# Side-chain edits in a minibinder for an actinomycete acyl-CoA thioesterase

Target, an acyl-CoA thioesterase from Actinomycetota (possibly a single domain): MDAPEAPRFTTQVRVRYADTDAAGVAYYANYLVFFEVARVELLRALGCPITEVEARGFHLPVIEAHVRYRRPARLDDLLDVTLVKGRVGPASFDFDYEVTRDAELVTTGWTRLACVDAGSGRAVALPDWLLELFERIPASAGAAR

Starting binder, 74 residues: MSSSAPLRPMRVFLEPADDDHARLVLAAGGKEKSITIPKEPLQELTASQKDGDVEAVARVRVGDETHTLRLTLS

Structure prediction before any mutation:
């Protein structure tokens, strides 16, 4: 068993009425929104909230995503959204996500984000400060996809 | 290099439609499309872009069969 190098980042999301159908059952909870909450909170915890990324002249839009639904979530469930760093390319990078409820696996997925120059709207290489930030993020063990 | 081409930020999400249906929405570049899907278990959702086209693919289980639903936004 490989020892974990650092704790994986986890944030919590409460399933709201807006995330459920009229009966309060969240078969289709919008996990892409939950993934976004997790990566935004990760950047905040690393000292570079998304507004700082933007102030430095960059946007990090999602350009690819995958969600695999394993079990339904329900109104008022407290979901743990755990993420790790996946592939880091020259102008894009991935996060891998696990969503659990009381340690039971609910949903998995991943997102690919591009590094975009806010002025030109074009994909650009990840700046050195962002690469340095990502070095502090635990990497995937290679099993979650 | 091809990765320097302008990218279309995209959003894929679900919103309510009625008691038995949800609406899958794909939005990019100020445009959007949607498709009504049953609330049966959604198994997978993939969103991607290639050559300027943005696509969302949903796999939905209806009874014992899996159906593939596809949205493309050019």
């Amino acid at each position: 068993m490989d020892a974990p190098e650092a704790p994986r980042f986890t944030t919590q999301v409460r399933v709201r009425y807006a995330d459920t159908d009229a009966a309060g059952v969240a078969y289709y909870a919008n996990y892409l929104v939950f993934f976004e909450v997790a990566r935004v909170e990760l950047l905040r915890a690393l000292g570079c909230p998304i507004t700082e990324v933007e102030a430095r002249g960059f946007h990090l839009p999602v350009i690819e995503a995958h969600v695999r639904y394993r079990r339904p979530a329900r109104l008022d469930d407290l979901l743990d959204v755990t993420l790790v760093k996946g592939r880091v390319g020259p102008a894009s990078f991935d996060f891998d996500y696990e969503v659990t409820r009381d340690a039971e696996l609910v949903t998995t997925g991943w997102t690919r984000l591009a590094c975009v120059d806010a002025g030109s709207g074009r994909a650009v290489a990840l700046p050195d400060w962002l690469l340095e930030l990502f070095e502090r993020i635990p990497a995937s063990a290679g099993a979650a996809r | 290099m091809s990765s320097s081409a302008p990218l279309r930020p995209m959003r894929v999400f679900l919103e309510p439609a009625d008691d038995d249906h949800a609406r899958l929405v794909l939005a990019a570049g100020g445009k959007e499309k949607s498709i009504t899907i049953p609330k049966e278990p959604l198994q997978e959702l993939t969103a991607s872009q290639k050559d300027g086209d943005v696509e969302a693919v949903a796999r939905v289980r209806v009874g014992d069969e899996t159906h593939t639903l596809r949205l493309t936004l050019s």

The binder's fourth strand pairs with the target, with binder Gln43, Leu45 and Ala47 forming backbone hydrogen bonds to target Tyr69, Val67 and Ala65. On one side, binder Val12, Leu14 and Leu42 meet a helical patch around target Tyr28 and Leu32. On the other, binder Pro6, Leu7 and Met10 lie against target Ile63 and nearby loops.

All structures and outcomes here are computed predictions, not measurements. Every edit is in the binder, and each variant is made from and compared with the current lead, initially the starting design.

## The paired strand and its flanking loops

The Leu42Glu/Gln43Met variant is predicted to interact more weakly than the current lead. Leu42 originally packs against target Tyr28 and Tyr69, and Gln43 pairs with the Tyr69 backbone, but the variant cannot be placed with confidence. A carboxylate plausibly suits these aromatic rings less well than leucine, although the edits are not separated.

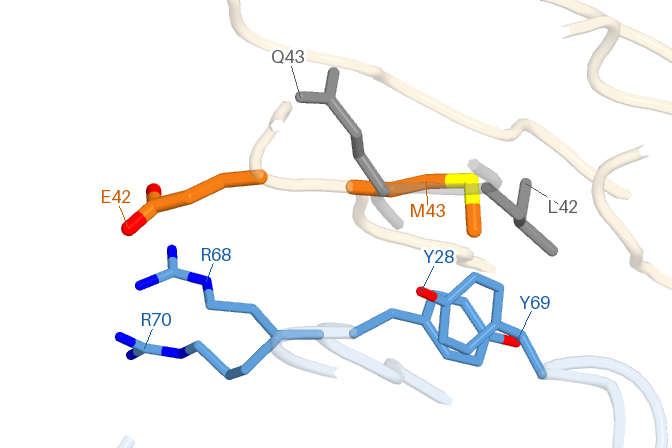
Leu42Glu/Gln43Met near target Tyr28, Arg68, Tyr69 and Arg70, with old side chains gray, new ones orange and target residues blue. Each close-up shows one of several predicted models, with close polar atoms joined by dashes; the discussion ignores those that don't recur across predictions.

For Thr46Leu/Gln49Gly, predicted target binding is greatly diminished. In the lead, Thr46 grazes target Ala65 and His66 and Gln49 rests on target Ile63, whereas the variant has no reliable pose. Glycine removes a side chain and tends to destabilize strands, which may contribute.

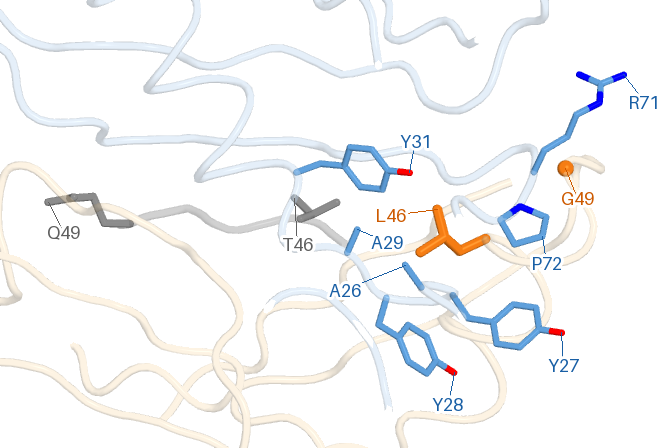
Thr46Leu/Gln49Gly laid onto the earlier design's pose, with target Tyr27, Tyr28, Ala29 and Arg71 among the residues drawn.

With Ala5His/Lys39Glu, the binder is expected to hold the target about as tightly as before. Position 5 only brushes target Arg122 in either form. Lys39 gives up its salt bridge to target Asp21 and its contacts with Tyr28, and Glu39 puts a like charge near Asp21. That salt bridge seems dispensable, but the lead is unchanged.

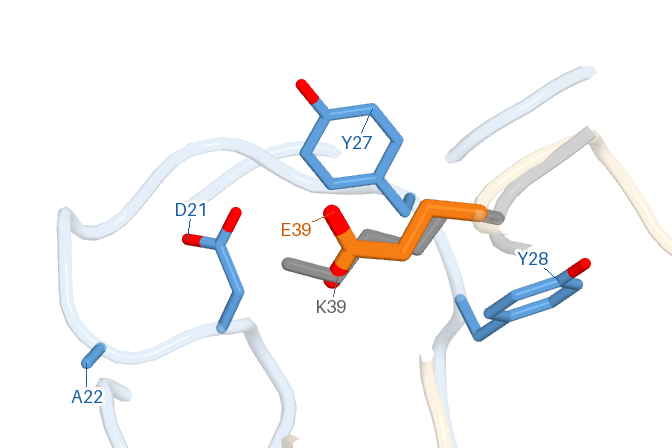
Lys39Glu beside target Asp21, Ala22, Tyr27 and Tyr28.

## The Tyr28 patch and the Ile63 surface

Built from the current lead, Leu14Ile/Ser48Val is the stronger binder in the prediction, and both edits are carried forward. Position 14 still packs on target Tyr28 and position 48 on target Glu64, while binder Gln49 stops packing on target Ile63. The contacts do not explain the gain. Both new residues are β-branched and favor strands, so either might steady the binder.

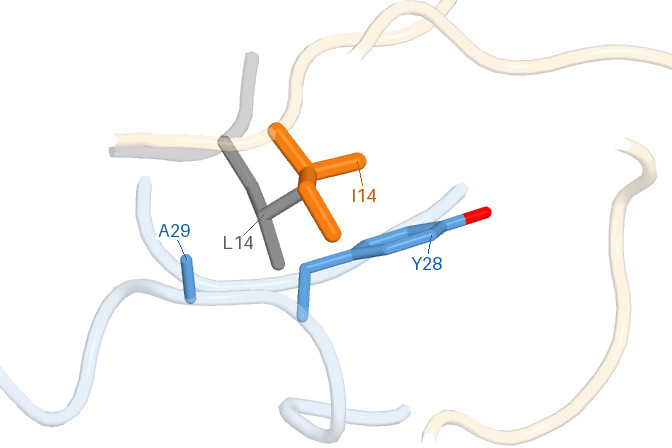
Leu14Ile next to target Tyr28 and Ala29.

Ile14Thr brings a predicted loss of affinity. The side chain trades target Tyr28 for Tyr27, and new hydrogen bonds from binder Ser4 to target Arg122 and binder Leu42 to target Tyr28 do not compensate. Threonine keeps the β-branch but is smaller and more polar, so it probably covers this aromatic patch less well.

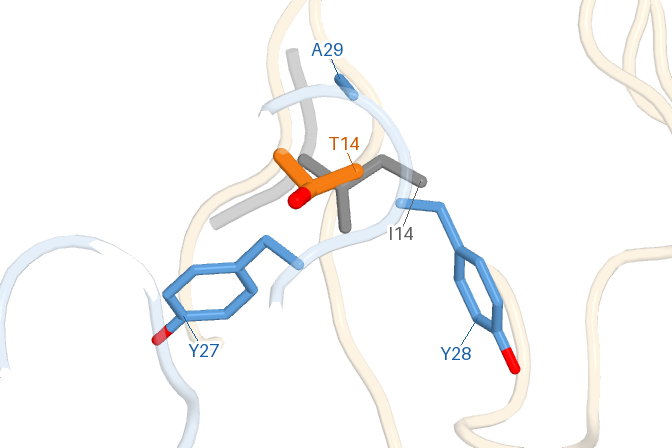
Ile14Thr with target Tyr27, Tyr28 and Ala29.

Leu7Ile is expected to bind more strongly than the current lead and replaces it. Like leucine, Ile7 packs on target Ile63 and Val116, but it also reaches Pro61 and forms a backbone hydrogen bond with Gly121. Binder Ser4 gains a hydrogen bond to target Arg122, although binder Ile14 loses its packing on target Tyr28. Branching nearer the backbone seems to seat this loop better on the nonpolar surface.

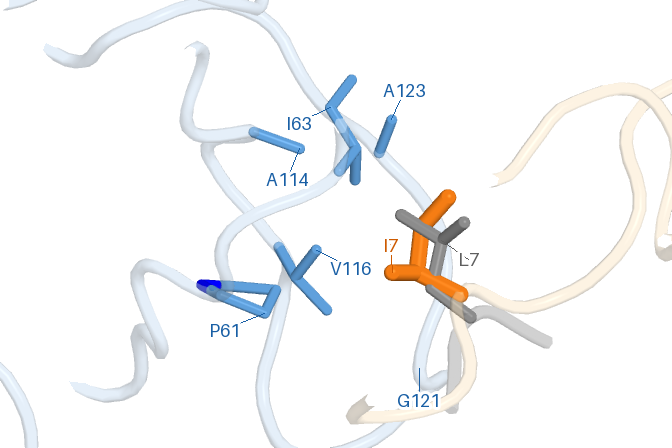
Leu7Ile among target Pro61, Ile63, Ala114, Val116, Gly121 and Ala123.

The modelled interaction of Pro16Ile/Gln49Asn is much weaker than the lead's. Ile16 keeps proline's contact with target Tyr27 and adds Asp21. Asn49 retains the backbone bond to target Ile63 and packs against it, while binder Ile7 loses that residue. The loss could reflect this exchange, the removal of proline's rigidity or asparagine's low strand preference.

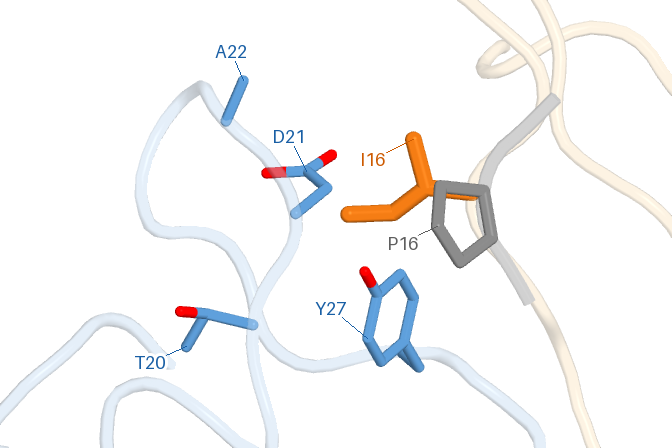
Pro16Ile near target Thr20, Asp21, Ala22 and Tyr27.

## The Tyr69 region and peripheral positions

In Leu45Glu, computed target binding is sharply reduced. Leu45 packs between target Ala29 and Tyr69 while pairing with the Val67 backbone, and with glutamate no dependable pose emerges. The likely cost is burying a charge where the target's helix and strand meet.

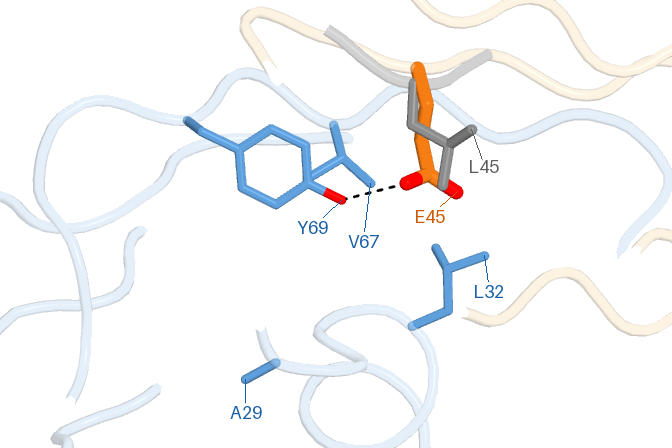
Leu45Glu with target Ala29, Leu32, Val67 and Tyr69.

With Ser2Leu, the binder appears in the model to bind about as tightly as the lead, which stays in place. Ser2 has no consistent partner, whereas Leu2 packs on target Val124. A contact so near the chain end may be too mobile to add much.

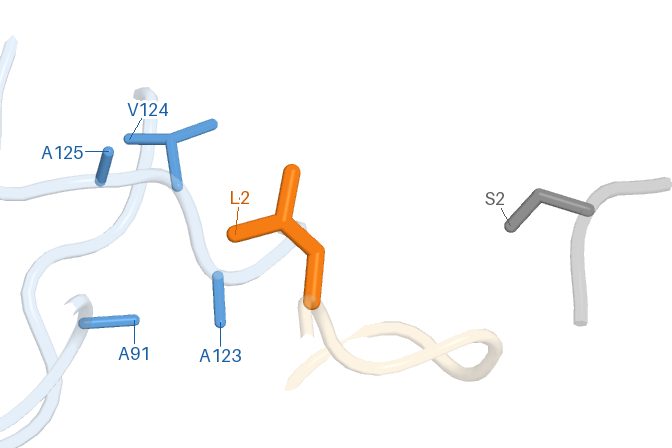
Ser2Leu near target Ala123, Val124 and Ala125, with the old binder laid onto the new pose.

Pro41Val/Leu42Met, derived from the same lead, is predicted to be by far the weaker binder. Position 41 still only skims target Tyr28, and Met42 keeps leucine's contacts with Tyr28 and Tyr69. Binder Ile14 even regains target Tyr28, so the contacts leave the drop unexplained. Either replacement could make the loop more flexible.

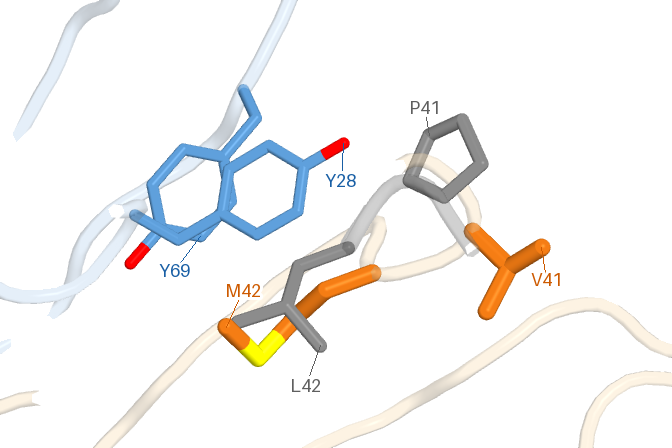
Pro41Val/Leu42Met beside target Tyr28 and Tyr69.

Leu45Tyr carries a large predicted affinity loss. Tyrosine keeps the backbone bond to target Val67 and the packing on Ala29 and Tyr69, and extends its packing to Leu32 and Val67. Touching more residues need not mean fitting better, and the ring with its hydroxyl may be too bulky or polar here. Together with the glutamate result, this suggests a site suited to a medium-sized aliphatic residue.

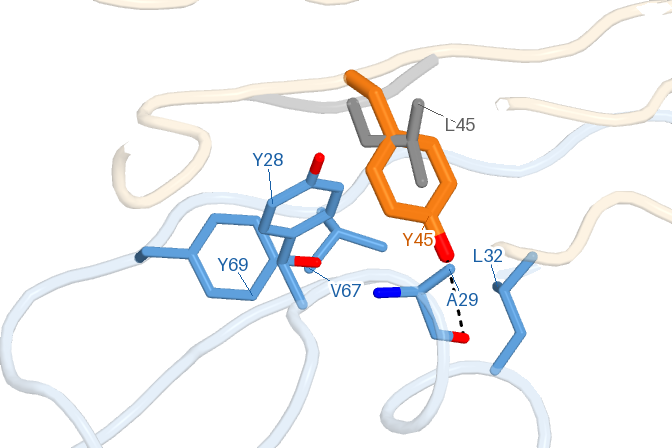
Leu45Tyr among target Tyr28, Ala29, Leu32, Val67 and Tyr69.

Glu44Arg is expected to bind on par with the current lead and is not adopted. Packing and a salt bridge with target Arg68 give way to two neighboring positive charges, while binder Ile14 regains target Tyr28. The ion pair may contribute little, perhaps because water screens it.

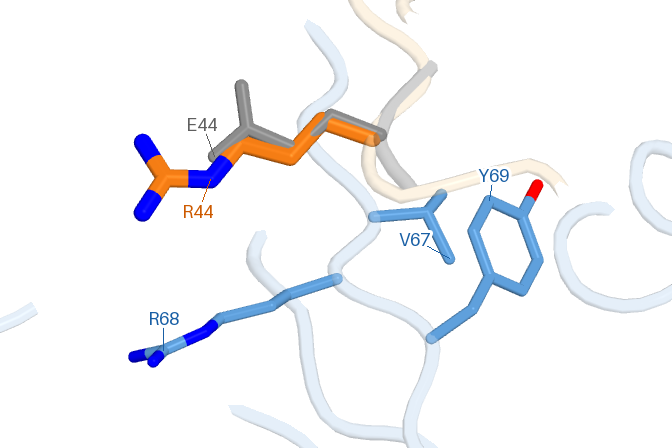
Glu44Arg alongside target Val67, Arg68 and Tyr69.

The interaction made by Ala22Leu/Gln43Glu gains predicted strength, and this variant becomes the lead. Ala22 has no steady contact, whereas Leu22 lightly touches target Tyr27. Glu43 keeps the backbone bond to target Tyr69, and binder Ile14 packs on target Tyr28 again. Better coverage of these tyrosines is a possible cause, but neither edit can be credited alone.

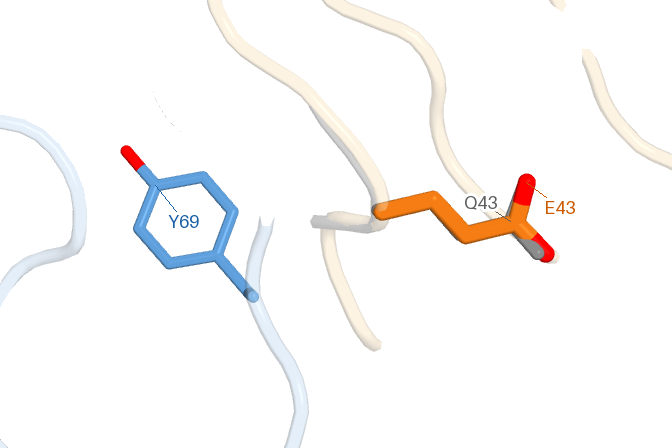
Gln43Glu beside target Tyr69.

For Ser3Gln/Leu45Lys, modelled target binding falls steeply, and the pose becomes uncertain. Ser3 makes only a glancing contact with target Arg122, while Leu45 packs on target Ala29 and Tyr69. Lysine is the likelier cause, since the earlier single edit to glutamate suggests that this site resists charge.

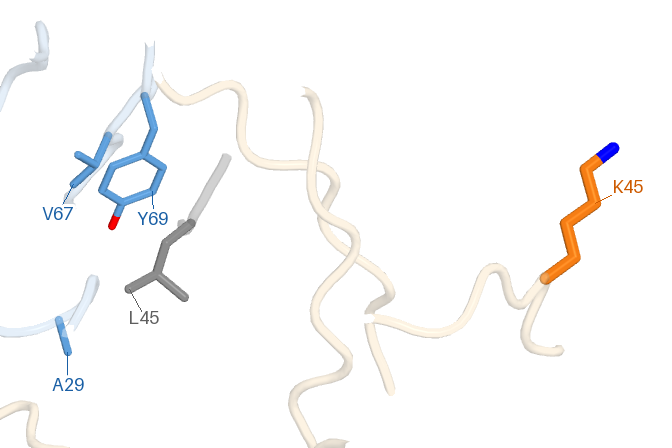
Leu45Lys near target Ala29, Val67 and Tyr69, with the variant laid onto the earlier design's pose.

## The nonpolar surfaces on either side of the strand

With Ile7Tyr/Glu44Lys, the binder is predicted to bind far less tightly. Tyr7 keeps target Ile63 but exchanges Pro61 and Val116 for Ala114 and Ala123, and loses the backbone bond to Gly121. Lys44 packs on target Arg68 without a salt bridge. Because arginine was tolerated at position 44, suspicion falls mainly on the bulky ring at position 7.

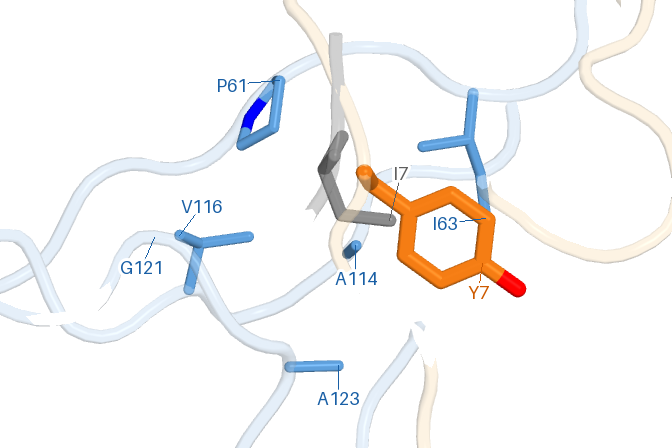
Ile7Tyr among target Pro61, Ile63, Ala114, Val116, Gly121 and Ala123.

Ile14Met is computed to be a stronger binder than the current lead and is carried forward. Both side chains pack on target Tyr27, Tyr28 and Ala29, so the contacts alone do not explain the gain. Methionine is longer and unbranched, with a polarizable sulfur, and may conform better to the aromatic rings.

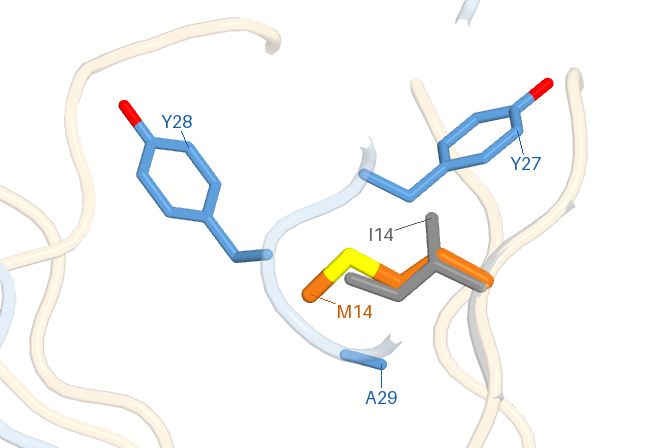
Ile14Met against target Tyr27, Tyr28 and Ala29.

Phe13Met/Leu42Tyr has little predicted effect on affinity, and the lead stands. Position 13 makes only marginal contact with target Ala29 in either form, and Tyr42 packs on target Tyr28 and Tyr69 as leucine does. Position 42 thus seems to have room for an aromatic ring.

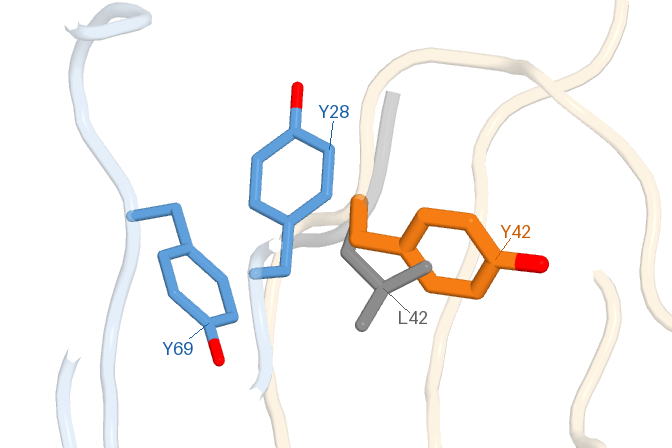
Leu42Tyr beside target Tyr28 and Tyr69.

Leu22Ile/Leu42Glu is expected to bind much more weakly than the current lead. Ile22 preserves the packing that Leu22 now makes on target Tyr27, but Glu42 leaves Tyr28 and hardly reaches Tyr69. Binder Glu44 trades its salt bridge with target Arg68 for contacts with His66, and binder Leu45 adds packing on target Val67. Binder Ile7 and Met10 lose target Ile63 and Val62, respectively. Both variants containing Glu42 fare worse, which implicates it, although neither isolates it.

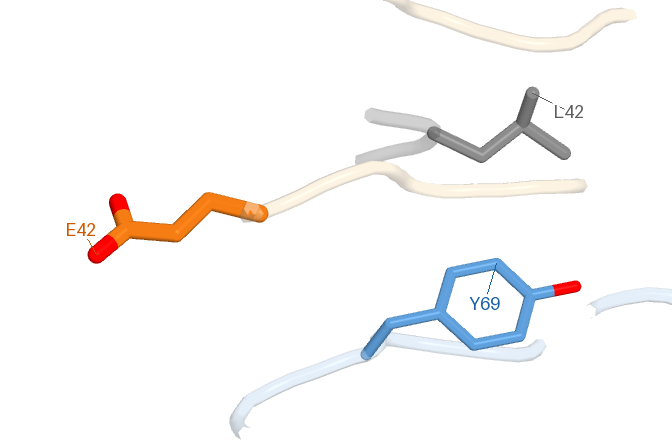
Leu42Glu near target Tyr69, with the old binder laid onto the new pose.

The Met14Leu variant, which restores the starting residue, loses a great deal of predicted strength against the lead. Leucine packs on target Tyr27, Tyr28 and Ala29 just as methionine does, so the contacts give no explanation. Leucine and isoleucine are similarly hydrophobic, and both trail methionine, suggesting that shape or the sulfur matters as well as nonpolar bulk.

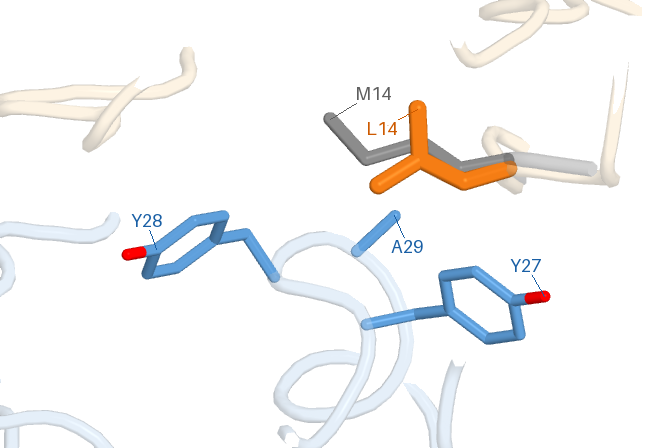
Met14Leu against target Tyr27, Tyr28 and Ala29.

## The complete interface

The best design overall carries Leu7Ile/Leu14Met/Ala22Leu/Gln43Glu/Ser48Val. It is predicted to bind far better than the starting design, with a confidently modelled interface.

Final binder: MSSSAPIRPMRVFMEPADDDHLRLVLAAGGKEKSITIPKEPLEELTAVQKDGDVEAVARVRVGDETHTLRLTLS

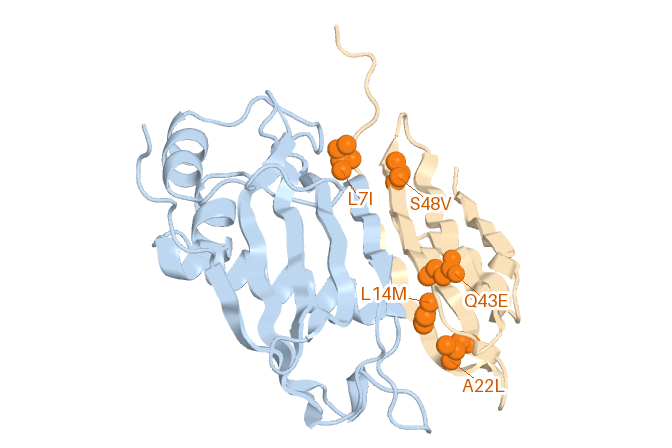
The whole final complex, with the target pale blue, the binder pale orange and side chains that differ from the start shown as orange spheres.

The predictions favor a binder whose positions 43, 45, 47 and 49 pair with the backbone of target Tyr69, Val67, Ala65 and Ile63, with well-fitted nonpolar side chains on both sides. They prefer leucine at position 45 against target Ala29 and Tyr69, methionine at 14 across target Tyr27, Tyr28 and Ala29, and isoleucine at 7 on target Pro61, Ile63 and Val116. Position 42 accepts leucine or tyrosine against target Tyr28 and Tyr69. Binder Leu22, Glu43 and Val48 are supported only as members of paired edits.

The predictions disfavor charge or tyrosine at position 45, and threonine or leucine at 14. On the weaker evidence of paired edits, they also argue against glutamate at 42, tyrosine at 7, glycine or asparagine at 49, and replacing Pro16 or Pro41. The salt bridges to target Asp21 and Arg68 and added packing at the binder's N-terminus appear to matter little beside the fit of these nonpolar side chains.